Interviewer: Which surface of the target does the binder cover?

Designer: A patch of strands, loops and the edge of a helix on the FAD-binding FR-type domain of Photorhabdus luminescens NAD(P)H-flavin reductase. Our 91-residue minibinder meets it mainly through helices 2, 4 and 5. All structures and binding outcomes here are computed predictions, not measurements.

Interviewer: The target sequence is: TTLSCKVTSVEAITDTVYRVRLLPDSPFLFRAGQYLMVVMDERDKRPFSMASTPSEKEFIELHIGASELNLYAMAVMDRILDQKVINIDIPHGKAWFR

The starting binder is: MSEERERKVRELAERLIKIIESGGDLDDAIEELKNHKDILKDGSYESLAKLIALKAKESSDPDEKKRYNDLANFLENLAISPEPREFVLNQ

Predicted starting complex, target first:
């Protein structure tokens, strides 16, 4: 499911790691063991794990390492800082008992 | 990181590389990571991410390169946040 998300906060945790909170435009659900894809375009989706728990129903939090060693994630942060809106495809991955 | 854990982490990287070379996707790689939680500590994910990123640079197949890049990025994501790592790998 693809959701449009408003970026509601961006906070630098370290020199290279950002805490980003997203407000999806629709209800969302994920389980432990799942992740989301940030949609850069129709053929470019990039996986990120959620830093917020499945029980948090109001927002999704990501921790994004945007450094020269991870240009894949740096491009995502550049878009977040430029546009303050991103699309996500959620959920991805298998939900596993444990 | 001890020499024994470094060896086990390198062996895990080789297993992940074989998964990607065989056409496996991120979900296949995550399953393998779950089987090796006992050696995966804070430094391990960064080390794995670097090894996988090197394979991405060496790959000439665009689809394989994408699979390597997805995995390397995901490993880096896990390296920087212990809480998501626990949710992804322990459940």
């Amino acid at each position: 499911t693809t959701l449009s998300c408003k970026v509601t906060s961006v906070e630098a945790i370290t020199d290279t790691v950002y805490r980003v909170r997203l407000l999806p435009d629709s209800p969302f659900l994920f389980r432990a063991g799942q992740y989301l894809m940030v949609v850069m375009d129709e053929r470019d989706k990039r996986p990120f794990s959620m830093a917020s728990t499945p029980s948090e129903k109001e927002f999704i939090e990501l921790h994004i390492g945007a450094s020269e060693l991870n240009l894949y994630a740096m491009a995502v942060m550049d878009r977040i800082l430029d546009q303050k809106v991103i699309n996500i495809d959620i959920p991805h991955g298998k939900a596993w008992f444990r | 990181m001890s020499e024994e854990r470094e060896r086990k982490v390198r062996e895990l990287a080789e297993r992940l590389i074989k998964i990607i070379e065989s056409g496996g996707d991120l979900d296949d790689a995550i399953e393998e990571l779950k089987n090796h939680k006992d050696i995966l500590k804070d430094g391990s994910y960064e080390s794995l991410a670097k090894l996988i990123a090197l394979k991405a640079k060496e790959s000439s197949d665009p689809d394989e390169k994408k699979r390597y890049n997805d995995l390397a990025n995901f490993l880096e994501n896990l390296a920087i946040s212990p809480e998501p790592r626990e949710f992804v790998l322990n459940q």

How does P84V alter recognition of the target?

Designer: Predicted recognition is unchanged, so the starting binder remains the working design. In helix 5, valine keeps proline's contact with target Ala51 and adds Ser49, but binder Phe74 loses its packing, perhaps cancelling the gain.

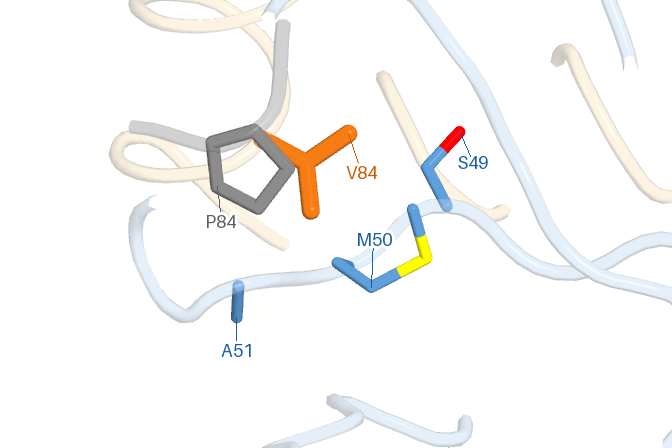
P84V beside target Ser49, Met50 and Ala51, with the old side chain gray, the new one orange and target residues blue. The close-ups each come from a single predicted structure, whose polar contacts are dashed; the text counts only contacts that most of the models share.

Interviewer: What is your estimate for K66E+Q91W?

Designer: It likely impairs binding and is dropped. In helix 4, Lys66 hydrogen-bonds to target Tyr72 and the Lys45 backbone, whereas glutamate only grazes Tyr72. The terminal Trp91 gains packing against target Gly33 and Trp96, but binder Phe87 loses its backbone bond to Gly33. Either mutation could be responsible.

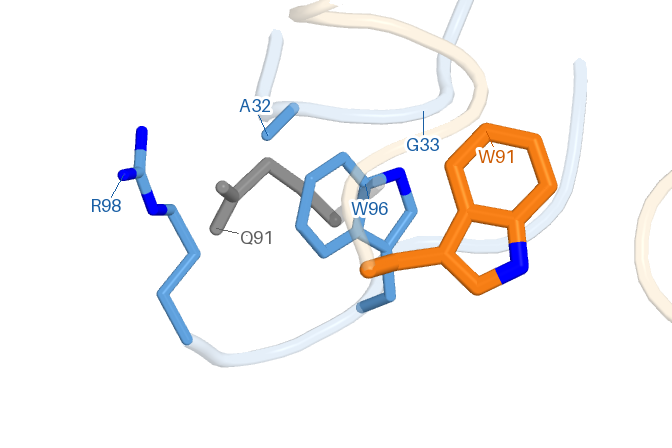
Q91W with target Ala32, Gly33, Trp96 and Arg98.

Interviewer: Would E76F leave binding unaffected?

Designer: Essentially yes, by the prediction, so it is not kept. Glu76 in helix 4 rests against target Asn70. Phenylalanine also reaches Leu69, a natural hydrophobic partner, without a clear benefit.

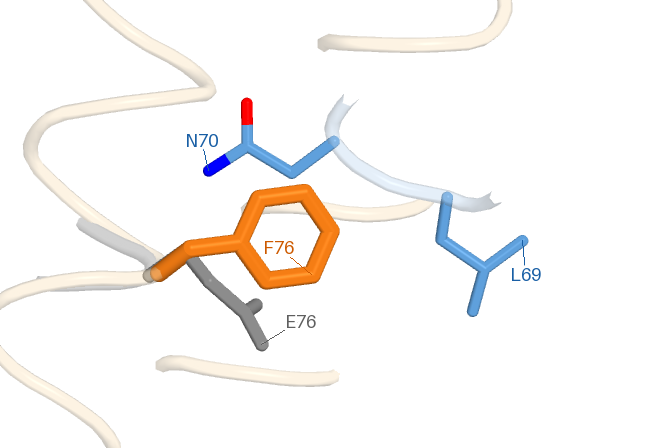
E76F with target Leu69 and Asn70.

Interviewer: What consequence does E83V have?

Designer: Hardly any is predicted, and the working design stands. Glu83 in helix 5 has no stable partner. Valine meets target Ala51, but among other small shifts, binder Phe74 slips off target Pro47.

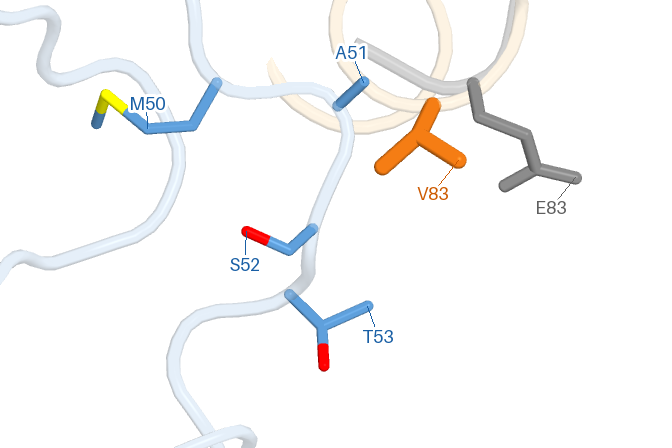
E83V with target Met50, Ala51, Ser52 and Thr53.

Interviewer: Does K37R+I80L improve binding?

Designer: No, predicted binding worsens, and the pair is discarded. Position 37 in helix 2 makes no lasting contact either way. Ile80 in helix 4 lies against target Val17, His63 and Ile64, while leucine retains only Val17. Binder Asn77 also loses a hydrogen bond to target Ser49. Leucine's different branching may disturb its surroundings, though this variant does not isolate it.

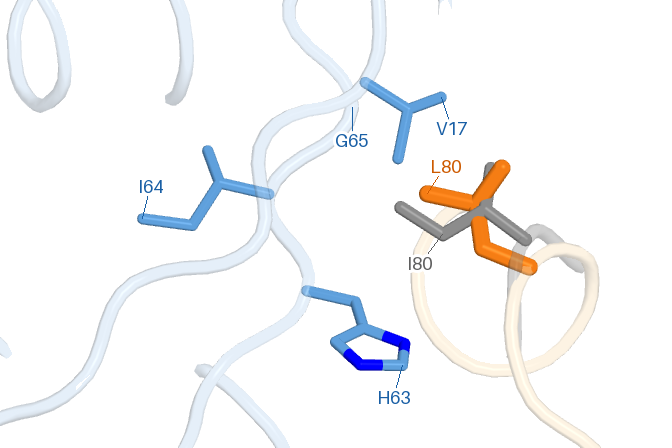
I80L with target Val17, His63, Ile64 and Gly65.

Interviewer: How does F74H alter recognition?

Designer: Modelled recognition worsens sharply, so phenylalanine stays. From helix 4, its ring covers target Tyr35, Pro47 and Ser49, whereas histidine merely brushes Ser49. The binder shifts, and its Asn77 loses bonds to target Ser49 and His63. A smaller, more polar ring seems poorly suited to this largely hydrophobic patch.

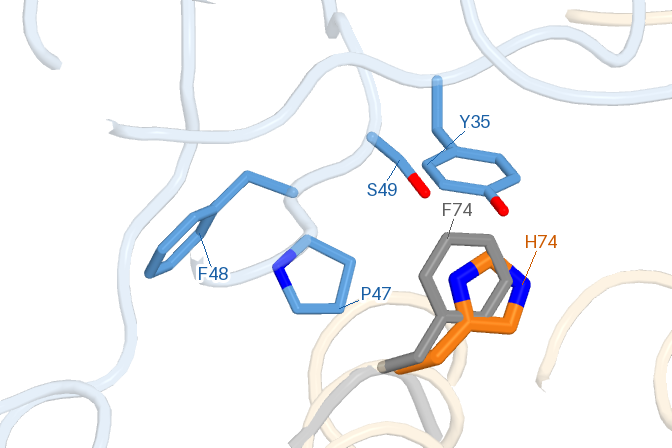
F74H with target Tyr35, Pro47, Phe48 and Ser49.

Interviewer: Would you expect P84A+F87N to improve, impair or maintain binding?

Designer: It likely improves binding, and this becomes the working design. Both sit in helix 5. Ala84 trades proline's contact with target Ala51 for packing and a backbone hydrogen bond at Ser49. Asn87 keeps the backbone bond to target Gly33 and replaces ring packing on Thr53 with bonds to the Met50 and Ser52 backbone. An amide plausibly suits that exposed loop, but the credit belongs to the pair.

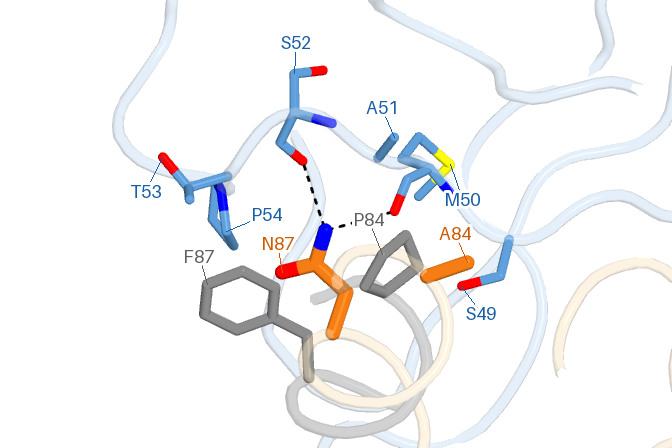
P84A+F87N with the target stretch from Ser49 to Pro54.

Interviewer: Is it true that D27E+L89E leaves binding unaffected?

Designer: Yes, the prediction is about level, and neither is adopted. In helix 2, the longer Glu27 keeps the bond to target Tyr35 and reaches the Gly93 backbone. Position 89 in helix 5 stays peripheral. Binder Phe74 loses much of its packing, which may offset the gain.

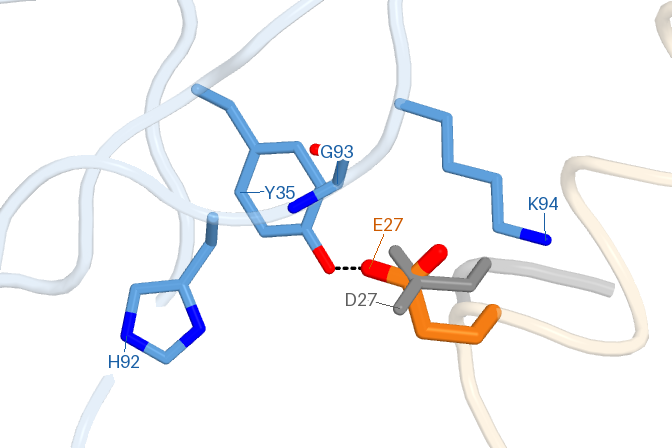
D27E with target Tyr35, His92, Gly93 and Lys94.

Interviewer: What does D27W+F74Q do to binding?

Designer: Predicted binding weakens, so both are set aside. Trp27 gives up the bond to target Tyr35 to lie against Gly33, Gly93, Lys94 and Trp96. Gln74 hydrogen-bonds to target Ser49 but also leaves Tyr35, and binder Ala84 loses its hold on Ser49. The new contacts apparently fail to replace the old.

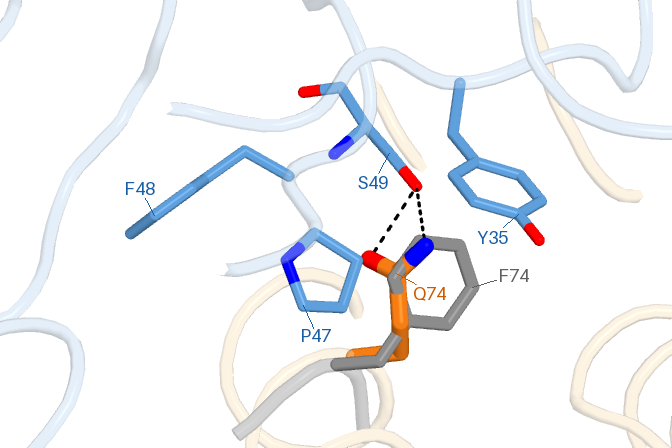
F74Q with target Tyr35, Pro47, Phe48 and Ser49.

Interviewer: Does K34R+E76F improve binding?

Designer: Yes, it is predicted to, and both join the working design. Lys34 in helix 2 only skims the target, whereas arginine's broad guanidinium group bonds to the backbone of target Gly33 and Lys94. Phe76 turns a faint contact into packing against target Leu69 and Asn70. E76F alone is neutral in the starting binder, which points toward arginine, although the background differs here.

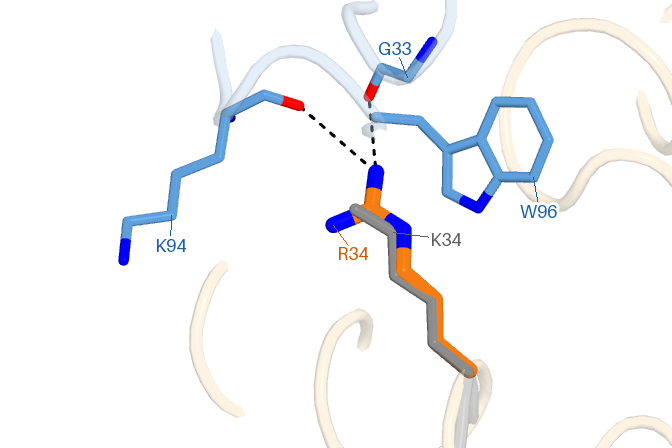
K34R with target Gly33, Lys94 and Trp96.

Interviewer: How does V88A change recognition?

Designer: Predicted recognition improves, and the mutation is carried forward. Val88 in helix 5 presses against target Gly33 and Ser49, which alanine scarcely reaches. Binder Asn87 now bonds to the backbone of target Gly33 and Gln34 in place of Ser52, and binder Arg34 settles against target Trp96. Less bulk may let these neighbours seat better.

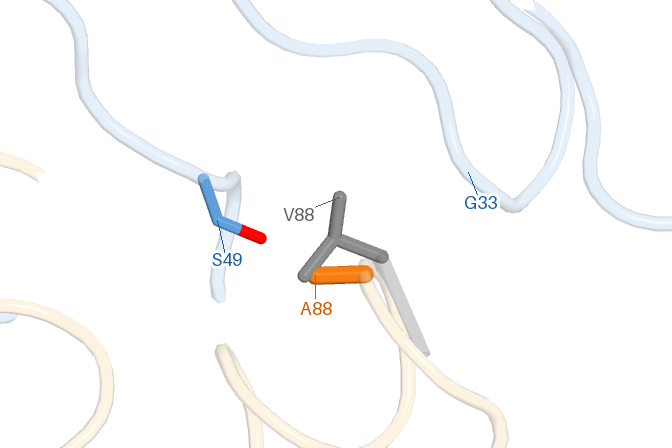
V88A with target Gly33 and Ser49.

Interviewer: What would you estimate for N87R+N90R?

Designer: It likely maintains binding, so the working design stands. Arg87 keeps the backbone link to target Gly33 but exchanges asparagine's other bonds for contacts from Met50 to Thr53. In the binder's tail, Arg90 still rests on target Trp96 and adds a bond to the Phe97 backbone. The exchanges seem to balance.

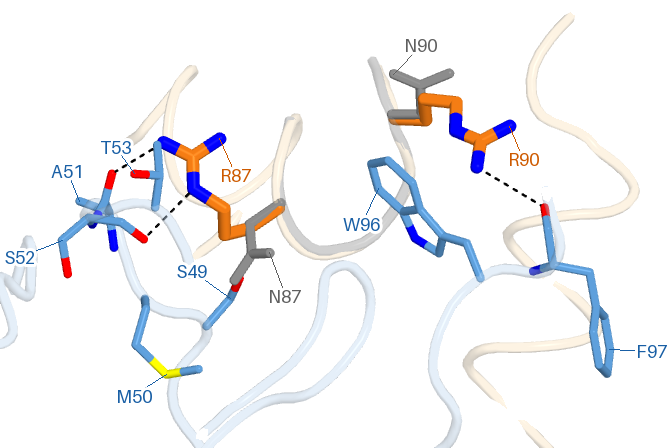
N87R+N90R with target Ser49 through Thr53, Trp96 and Phe97.

Interviewer: Would binding be unaffected by I80S?

Designer: Yes, essentially, in the model, and isoleucine stays. Serine keeps contact with target Val17 while losing His63 and Gly65. Since that loss is tolerated, reduced packing at position 80 alone is a poor explanation for the K37R+I80L result.

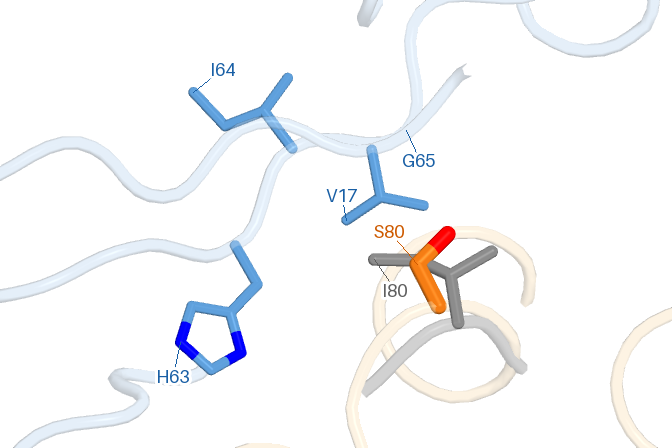
I80S with target Val17, His63, Ile64 and Gly65.

Interviewer: What is the consequence of I30W+N73L?

Designer: Predicted binding becomes far weaker, and neither is kept. In helix 2, Trp30 loses isoleucine's contact with target Tyr35. In helix 4, Leu73 packs broadly, including on target Pro47, Phe48 and Tyr72, but cannot make asparagine's hydrogen bonds to Asn70 and the Pro47 backbone. Binder Asn87 loses bonds too. Extra hydrophobic contact apparently cannot compensate, though the mutations' effects are not separable.

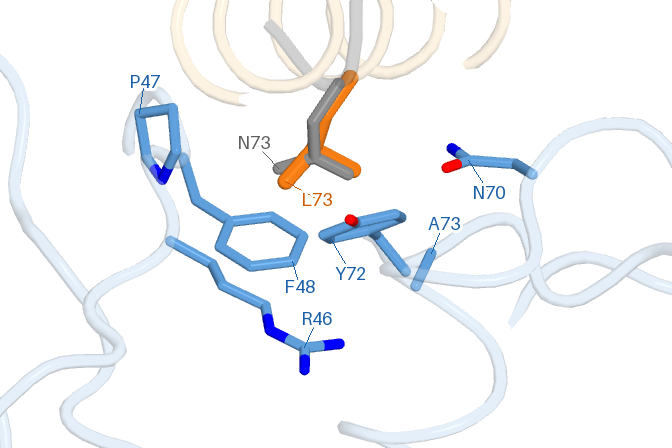
N73L with target Arg46, Pro47, Phe48, Asn70, Tyr72 and Ala73.

Interviewer: Does L26Y+N87D improve binding?

Designer: No, computed binding is much worse, so the pair is rejected. Tyr26 in helix 2 keeps leucine's contacts with target Tyr35 and Pro47 and adds Met37. Asp87 retains only the backbone link to target Gly33, and binder Asn77 loses its bonds to the target backbone. Aspartate's side chain cannot donate hydrogen bonds as asparagine and arginine can, which may matter, but the bulkier tyrosine could also contribute.

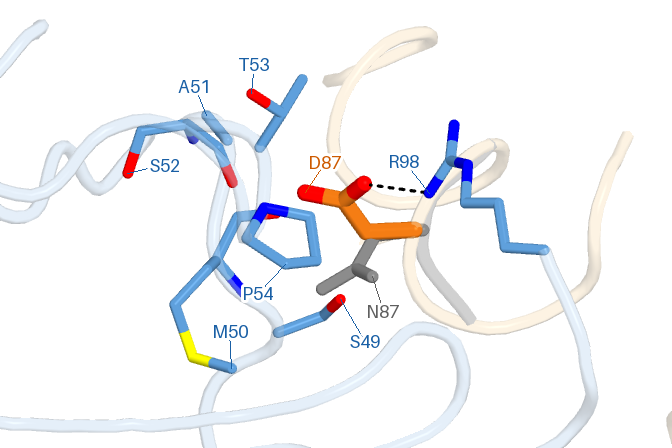
N87D with target Ser49 through Pro54 and Arg98.

Interviewer: How does L26M+F76W alter recognition?

Designer: Predicted recognition is about the same, and the working design stays. Met26 holds target Pro47 but loses Tyr35, while Trp76 covers the same residues as phenylalanine. Binder Lys66 gains a salt bridge to target Asp44, and binder Lys50 leaves target Leu69, with no evident net benefit.

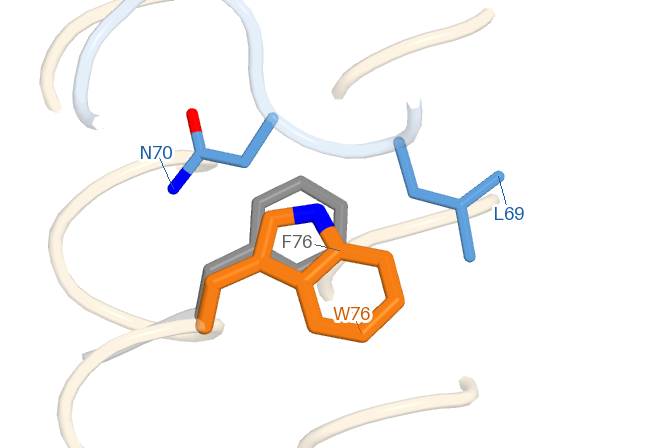
F76W with target Leu69 and Asn70.

Interviewer: Do you expect E31A to improve, impair or maintain binding?

Designer: It likely maintains binding and is not adopted. Neither side chain at this helix 2 position engages the target steadily, which probably explains why removing the charge matters little.

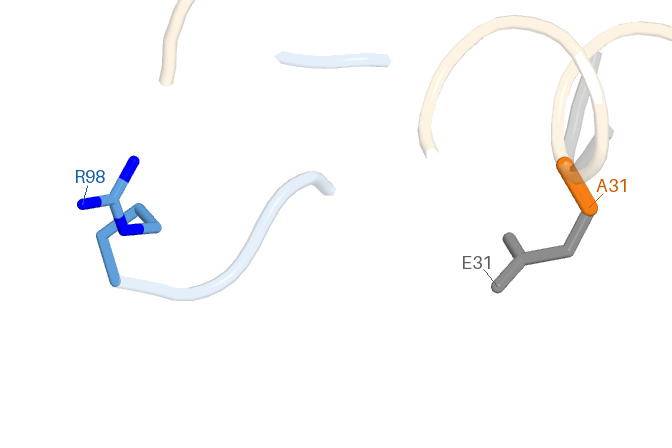
E31A with target Arg98.

Interviewer: Which design comes out best overall?

Designer: The one carrying K34R+E76F+P84A+F87N+V88A. It is predicted to bind far better than the start, with a confidently modelled interface.

Its sequence is: MSEERERKVRELAERLIKIIESGGDLDDAIEELRNHKDILKDGSYESLAKLIALKAKESSDPDEKKRYNDLANFLFNLAISPEARENALNQ

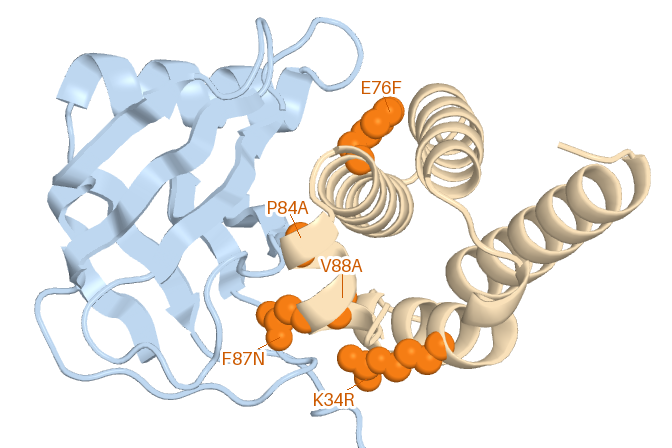
The final complex, with the target pale blue, the binder pale orange and side chains that differ from the start as orange spheres.

Interviewer: So what does this target want from a binder?

Designer: The predictions favor a hydrophobic centre surrounded by hydrogen bonds to the target's backbone. Binder Phe74, Leu26 and Ile30 together cover target Tyr35 and Pro47, with binder Asp27 bonding to that tyrosine. The amides of binder Asn73 and Asn77 reach the backbone of target Pro47, Ser49 and His63. Near target Gly33, the favored combination is hydrogen-bond donors at binder positions 34 and 87, arginine and asparagine, with small alanines at 84 and 88. Binder positions 31 and 76 are more forgiving, and 80 accepts serine.

The predictions argue against a polar replacement for binder Phe74, most directly histidine. They also discourage a bulky ring at binder position 26 or 30, leucine at 73 or 80, and an acid at 66 or 87, although each of those warnings comes from paired mutations.